Researcher: The site on this bacterial RelE/ParE family toxin has a glycine in the middle of a helix, leaving a bare patch among long side chains. How does the nanobody meet it?

Target: MMDDQKRVTVAFYRTNLGREPVREWLKALDPADRKIVGDDLQTLEYGWPLGMPLCRAIRSHKGLWEVRSNLSSGRIARVLFCMVGGRMVLLHAFIKKTQKTPDHELNVAAKRMKGEKDD

Starting nanobody: QVQLQESGGGLVQAGGSLRLSCAASGNIDSIYRYGWYRQAPGKEREFVAGIFSGGTNYADSVKGRFTISRDNAKNTVYLQMNSLKPEDTAVYYCAAPDFVEPTSYWGQGTQVTVSS

This is the structural model for those sequences.
Amino acid sequence: MMDDQKRVTVAFYRTNLGREPVREWLKALDPADRKIVGDDLQTLEYGWPLGMPLCRAIRSHKGLWEVRSNLSSGRIARVLFCMVGGRMVLLHAFIKKTQKTPDHELNVAAKRMKGEKDD
Amino acid sequence: QVQLQESGGGLVQAGGSLRLSCAASGNIDSIYRYGWYRQAPGKEREFVAGIFSGGTNYADSVKGRFTISRDNAKNTVYLQMNSLKPEDTAVYYCAAPDFVEPTSYWGQGTQVTVSS
């Protein structure tokens, strides 16, 4: 059920087998961290577009964006997404200590993004 | 498990006020958002108001008349409804929407009836 005030709506990338990797990733988080990431995603739904420190464009991959959530442990959760027709499609998520997003993680998200935009 | 229990509905004349309450209990540590929704007879359930750490938001039809708030110590969310109109007549539901389990956390609903 979509709120009148949402700028964009969160959606989950779905594999050919019907799995939603980011949804399962969120489900596996401890309750406190799931709250933090969920709250940050909600902030983007109502405030899109937003910039640092919460969100940034990925310079090397046109159309790819990253949400950065400061977890309770001090680790940073990263959720990569793209925009498709008012939908904020969550492509890939991971946790890293470093500021740089590893190329492997970007490649996974970029492949998934191509599938979403070719539709 | 999360349980949401609404209260405070009733019959009120147009121009009047009501305050709805939603008490949350159970495994509430992962909840980051509460909302109020309503469903009039023969219509689809529609968004009314929401609250999360980034603030509050309202459907255009209730802006300036309704106020959502919460008391974290009591795990209770409120909807103050002022300047009520007959078109506000509906069953009002409290919800805690979650991206992972979007259909899991709804209350039973409370009836609000606004007479002209």

Modeller: All structures and outcomes here are computed, not measured, and numbering runs sequentially along each chain rather than by an antibody scheme. That glycine is target Gly38, flanked by the nanobody's Tyr32 from CDR1 and Phe99 from CDR3. CDR2 lies farther along the helix, and the framework meets the target's N-terminal tail.

Researcher: What does Ser30Asn + Tyr34Met + Gly55Phe do to the nanobody? Ser30 rests against target Pro31, while Tyr34, also in CDR1, and Gly55 in CDR2 make no lasting contact.

Modeller: It is predicted to diminish binding greatly. The variant has no reliable placement on the target, so the cause is unclear.

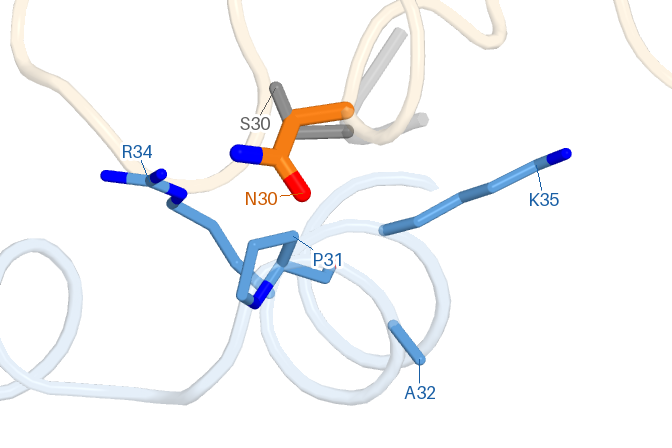
Ser30Asn, laid onto the earlier pose near target Pro31 and Arg34, with the old side chain gray, the new orange and the target blue. Only one of the repeated predictions is pictured each time, with dashes for its possible hydrogen bonds; the description keeps to bonds found in a majority of the models.

Researcher: And Ser30Asn + Tyr32Asn + Asn57Ser? Tyr32 lies over target Lys35, Gly38 and Asp39, and Asn57 in CDR2 hydrogen-bonds to target Tyr46.

Modeller: A large predicted loss, again with an uncertain pose. Removing the ring over the glycine may hurt, but the edits cannot be separated.

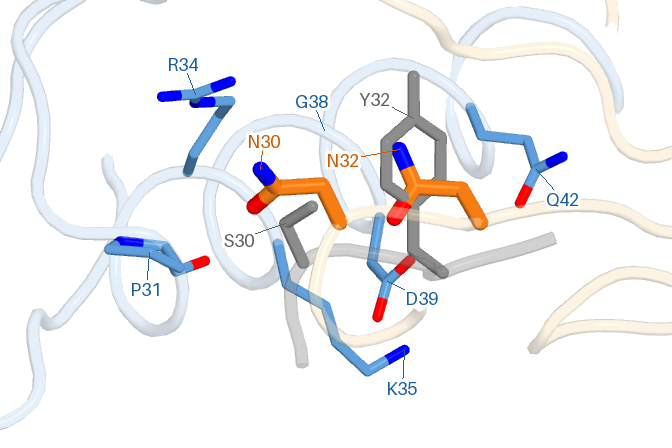
Tyr32Asn and Ser30Asn near target Pro31, Lys35, Gly38 and Asp39.

Researcher: What about Tyr32Phe + Val100Leu + Pro102Arg? Tyr32 covers that same patch. In CDR3, Val100 touches target Leu26 and Lys27 and bonds to Arg23 through the backbone, while Pro102 has no steady partner.

Modeller: The modelled interface improves, and this becomes the working design. Phe32 covers target Arg34, Lys35 and Gly38. Leu100 keeps the backbone bond and reaches target Phe12, and Arg102 forms a salt bridge with target Glu20, though near Arg14 and Arg23. Elsewhere, nanobody Ser30 bonds to target Arg34, and nanobody Arg33 pairs with target Asp4. Better nonpolar packing and charge pairing may both contribute.

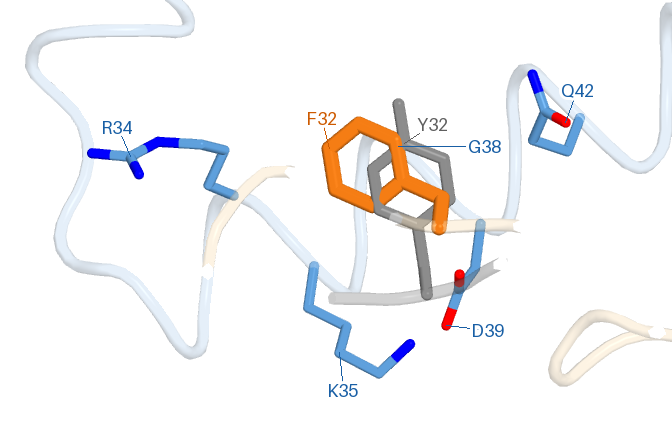
Tyr32Phe beside target Arg34, Lys35 and Gly38.

Researcher: How does Ser30Asn + Tyr34Met + Gly55Phe fare on this background? Of the old residues, only Ser30 has a steady contact, with target Arg34.

Modeller: The predicted loss is large. Asn30 keeps that bond, while Met34 and Phe55 merely graze target Met2 and Thr43, respectively. The contacts offer little explanation, though Tyr34 might support the nanobody's own loops.

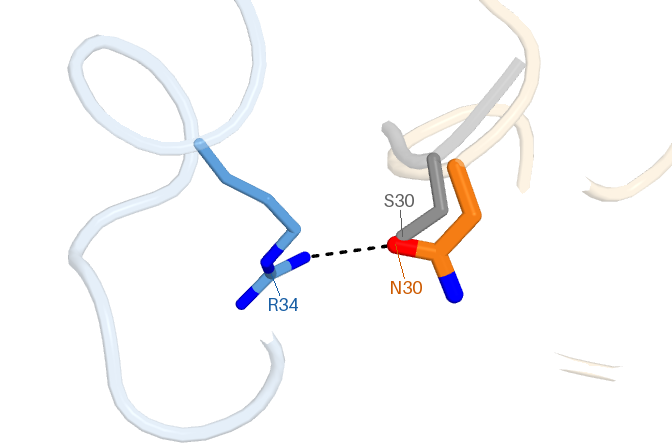
Ser30Asn beside target Arg34.

Researcher: And Ser30Asn + Thr103Arg? Ser30 bonds to target Arg34, and Thr103 in CDR3 has no regular partner.

Modeller: This is predicted to diminish binding. Asn30 preserves the bond and Arg103 finds no partner either, so the contacts leave the result unexplained.

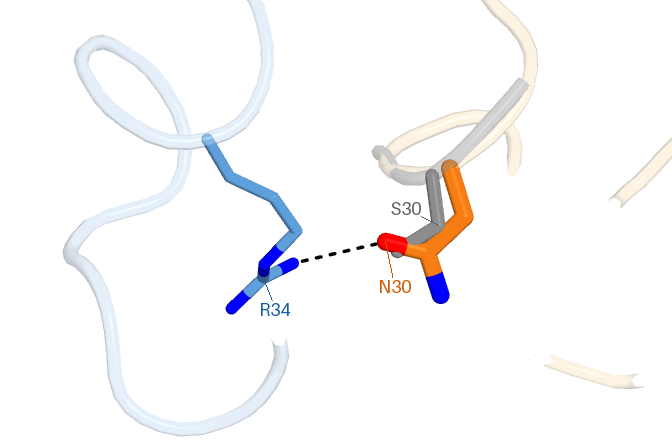
Ser30Asn with target Arg34.

Researcher: What of Asp29Ser + Ile31Leu + Pro97Asp? In CDR1, Asp29 touches target Pro31 and Ile31 brushes target Lys35. Pro97 in CDR3 grazes target Met1.

Modeller: The modelled interface deteriorates, and the pose shifts. Ser29 loses contact, Leu31 reaches target Gly38 and Gln42, and Asp97 meets target Met2 close to Asp3. Nanobody Phe32 leaves target Arg34 and Lys35. That lost packing and the neighboring negative charges plausibly outweigh the new contacts.

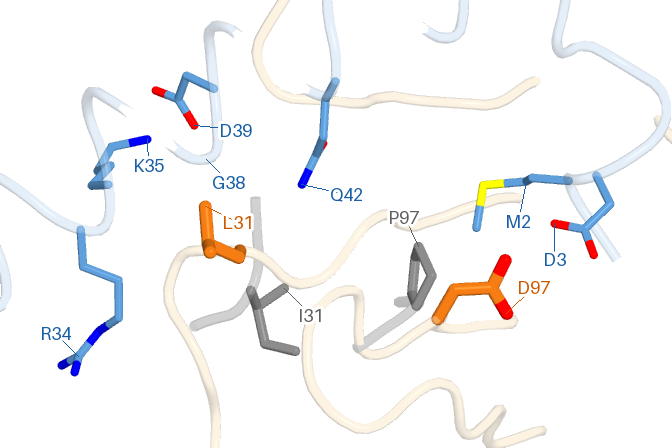
Ile31Leu and Pro97Asp with target Met2, Asp3, Gly38 and Gln42.

Researcher: Then Gly55Phe + Pro97Phe? Gly55 has no steady contact, and Pro97 only skims target Met1.

Modeller: A predicted gain, and both edits join the working design. Neither ring holds a contact itself. However, nanobody Phe99 gains packing against target Gly38 and Gln42, and Leu100 against target Lys27, although Ser30 loses its bond. The benefit may be indirect, through how the loops sit.

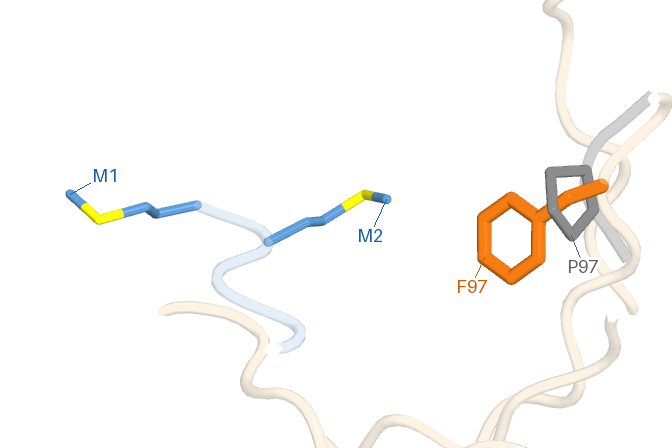
Pro97Phe near target Met1 and Met2.

Researcher: What happens with Ser30Asn + Ser53Asp + Ser104Thr? Ser53 in CDR2 lies against target Asp39, while Ser30 and CDR3's Ser104 currently lack partners.

Modeller: It is predicted to boost binding, so the working design takes all three. Asn30 restores the bond to target Arg34, and Asp53 forms a salt bridge with target Lys35 despite nearby Asp39. Thr104 stays out of contact. Polar partners for the helix's basic side chains probably help. With Asn30 and Phe55 both accommodated, Tyr34Met looks the likeliest cause of the losses in its variants.

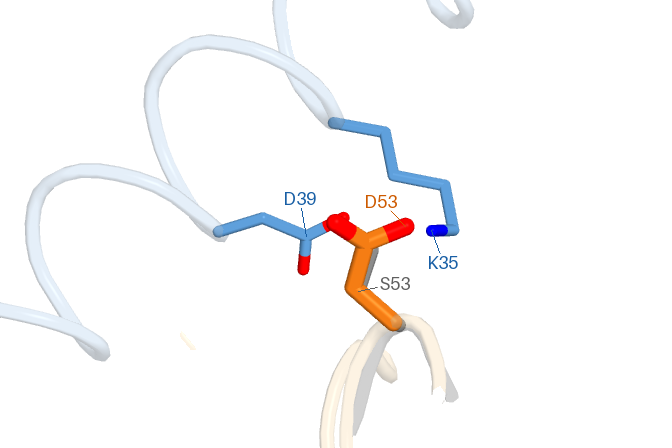
Ser53Asp beside target Lys35 and Asp39.

Researcher: And Phe32Gly + Phe52Gly? Phe32 covers target Arg34, Lys35 and Gly38, while Phe52 in CDR2 spans target Asp39, Gln42, Thr43 and Tyr46.

Modeller: The modelled interface deteriorates sharply, and the nanobody shifts. Gly32 makes only a backbone bond to target Gln42, and Gly52 has no steady contact. Losing both rings presumably strips away much of the packing along the helix.

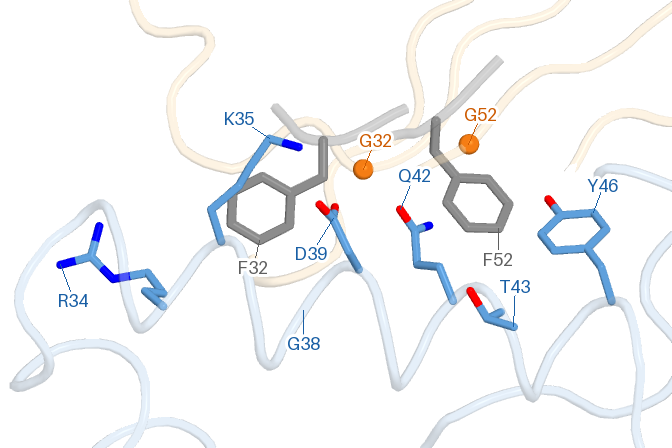
Phe32Gly and Phe52Gly along the target helix from Arg34 to Tyr46.

Researcher: What about Phe32His + Asn57Arg + Tyr58Gly? Phe32 sits over target Gly38. In CDR2, Asn57 now hydrogen-bonds to target Asp4 and Gln5, and Tyr58 makes a backbone bond to that Gln5.

Modeller: The predicted loss is severe, with no dependable pose to inspect. Disturbing the helix and tail contacts together may be too much.

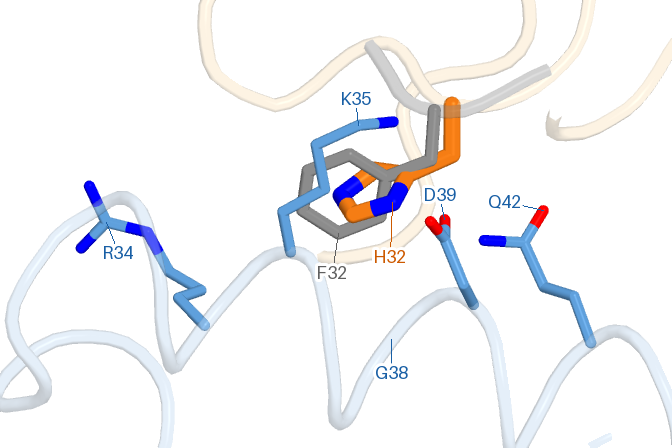
Phe32His near target Arg34, Lys35 and Gly38.

Researcher: How about Phe52Val + Asp53Tyr + Phe55Tyr? Phe52 spans the helix out to target Tyr46, Asp53 pairs with target Lys35, and Phe55 has no steady partner.

Modeller: Together they are predicted to diminish binding greatly. Val52 falls short of target Tyr46, and Tyr53 touches target Asp39 but cannot form the salt bridge. Tyr55 picks up target Thr43 and Tyr46, apparently too little compensation, and nanobody Asn57 loses its bonds to the tail.

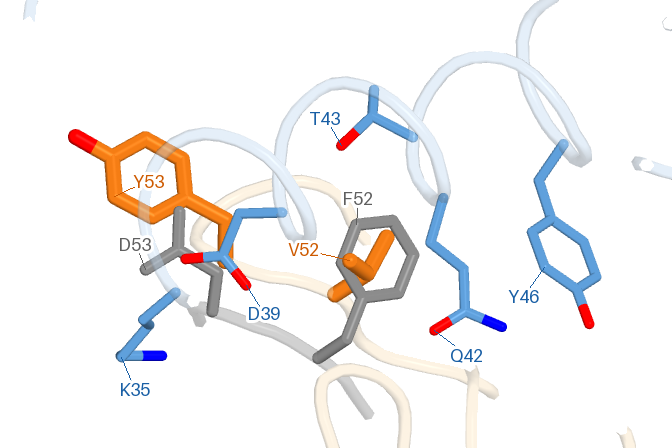
Phe52Val and Asp53Tyr with target Lys35, Asp39, Gln42, Thr43 and Tyr46.

Researcher: And Phe52Val + Tyr58Phe + Phe99Tyr? Phe52 lies along the helix, Tyr58 bonds to target Gln5, and Phe99 nestles against target Gly38, Leu41 and Gln42.

Modeller: A large predicted loss. Val52 retains only target Asp39 and Gln42, while Phe58 keeps the backbone bond. Tyr99 bonds to the backbone of target Val10 and Ala11 and packs against Val10 and Phe12. Its hydroxyl may draw the ring toward that strand, thinning helix coverage just as the valine does.

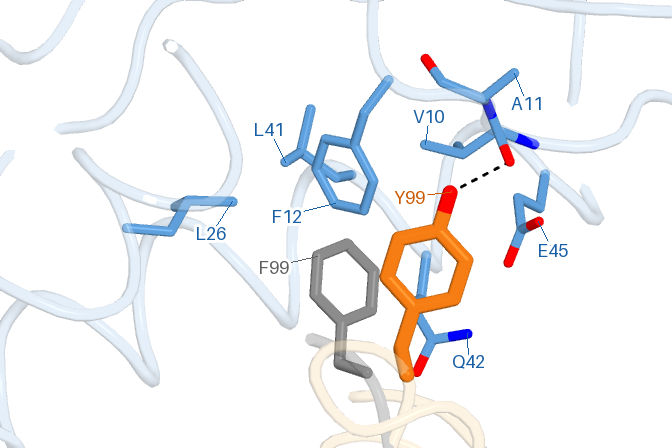
Phe99Tyr among target Val10, Ala11, Phe12, Leu41 and Gln42.

Researcher: What of Phe32Tyr + Asp53Tyr + Tyr58Arg? The old residues cover target Gly38, pair with target Lys35 and bond to target Gln5, respectively.

Modeller: The modelled interface deteriorates badly, and the placement is doubtful. Tyr32 was compatible with the starting pose, so suspicion leans toward the lost negative charge or the new arginine.

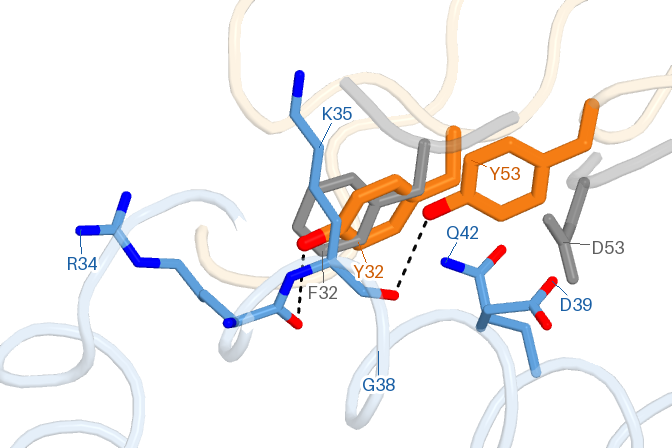
Phe32Tyr near target Lys35, Gly38 and Asp39.

Researcher: Then Phe32His + Phe52Tyr + Asn57Leu? Both phenylalanines lie against the target helix, and Asn57 holds target Asp4 and Gln5.

Modeller: The predicted loss is substantial. His32 only brushes the helix. Tyr52 hydrogen-bonds to target Asp39 and Thr43 but leaves Tyr46, and Leu57 touches target Gln5 and Tyr46 without the old bonds. The framework also loses target Met2. New hydrogen bonds seem not to repay the lost packing and hold on the tail.

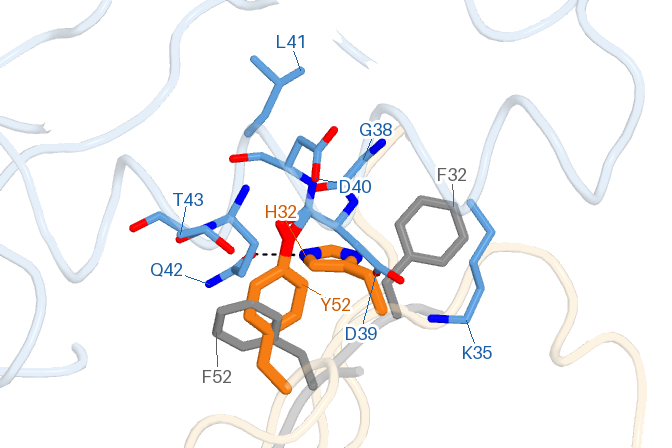
Phe52Tyr and Phe32His with target Lys35, Asp39, Gln42 and Thr43.

Researcher: And Asn57His + Phe99Leu? Asn57 bonds to the target's tail, while Phe99 meets target Gly38, Leu41 and Gln42.

Modeller: This pair is predicted to diminish binding markedly. His57 trades the tail bonds for packing against target Tyr46, and Leu99 retains only target Gly38. Leucine is nonpolar too, but probably lacks the breadth for this spot, though either edit could be responsible.

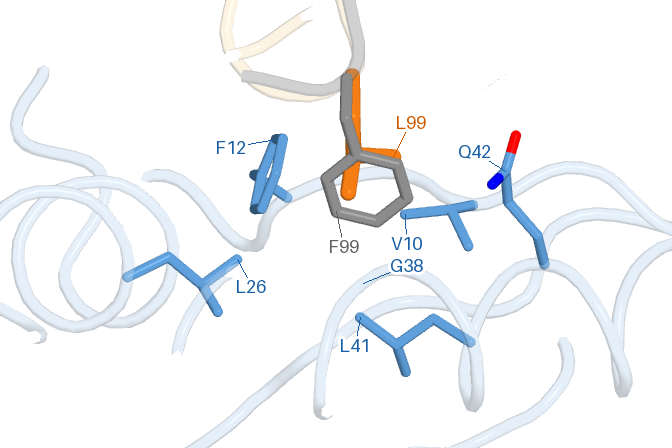
Phe99Leu near target Gly38, Leu41 and Gln42.

Researcher: What about Phe52Gln + Phe55Tyr + Tyr58Ser? Phe52 reaches from target Asp39 to Tyr46, Phe55 lacks a partner, and Tyr58 bonds to target Gln5.

Modeller: A steep predicted loss. Gln52 hydrogen-bonds to target Asp39 and Thr43 but misses Tyr46, and neither Tyr55 nor Ser58 holds a contact. Nanobody Arg33, Phe47 and Asn57 all lose contacts with target Asp4. A flexible polar chain seems a poor substitute for the ring, and the loosened tail may add to the cost.

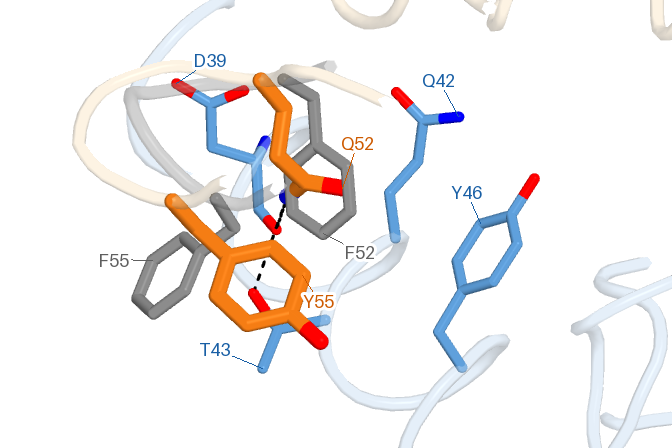
Phe52Gln and Phe55Tyr near target Asp39, Gln42, Thr43 and Tyr46.

Researcher: And Asp53Thr + Asn57Asp + Leu100Ile? Asp53 pairs with target Lys35, Asn57 bonds to the tail, and Leu100 touches target Arg23, Leu26, Lys27 and Arg34.

Modeller: The modelled interface deteriorates. Ile100 keeps those partners, and Thr53 replaces the salt bridge with hydrogen bonds to target Lys35 and Asp39. Asp57 merely touches target Gln5, and nanobody Arg33 loses its pairing with target Asp4. An acid may be unwelcome beside this already acidic tail.

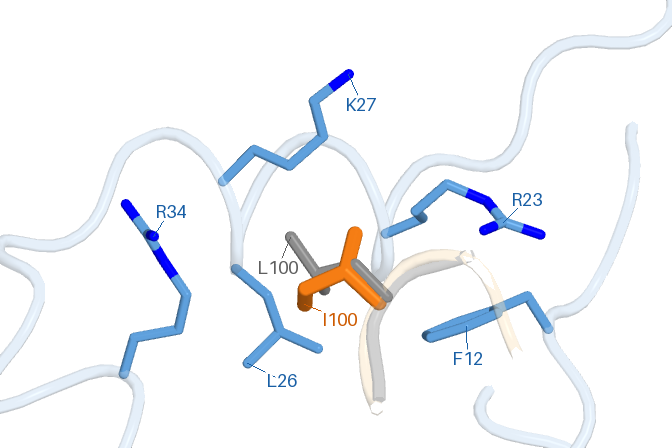
Leu100Ile among target Arg23, Leu26, Lys27 and Arg34.

Researcher: Which design comes out best overall?

Modeller: The one carrying Ser30Asn + Tyr32Phe + Ser53Asp + Gly55Phe + Pro97Phe + Val100Leu + Pro102Arg + Ser104Thr. It has a confidently modelled interface and a large predicted gain over the start.

Final nanobody: QVQLQESGGGLVQAGGSLRLSCAASGNIDNIFRYGWYRQAPGKEREFVAGIFDGFTNYADSVKGRFTISRDNAKNTVYLQMNSLKPEDTAVYYCAAFDFLERTTYWGQGTQVTVSS

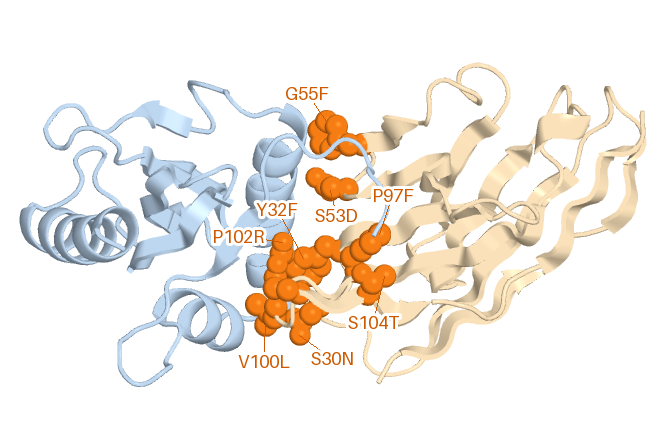
The final complex, with the target pale blue, the nanobody pale orange and the changed side chains as orange spheres.

Researcher: So what does this target want from a binder?

Modeller: The predictions favor phenylalanines at nanobody positions 32, 52 and 99, covering the target helix from Arg34 past Gly38 to Tyr46, with nonpolar Leu100 against target Leu26. Around that core they favor matched polar partners: nanobody Asn30 for target Arg34, Asp53 for Lys35, Glu101 for Arg23, and Arg102, in the final pose, for Glu45. The target's tail suits nanobody Arg33 and Asn57 at Asp4 and Gln5, with framework packing around Met2.

They disfavor shrinking those rings or making them more polar, replacing nanobody Tyr34 or Asn57, and placing acids near the target's acidic tail. Since the edits came in groups, each single-position preference remains an inference.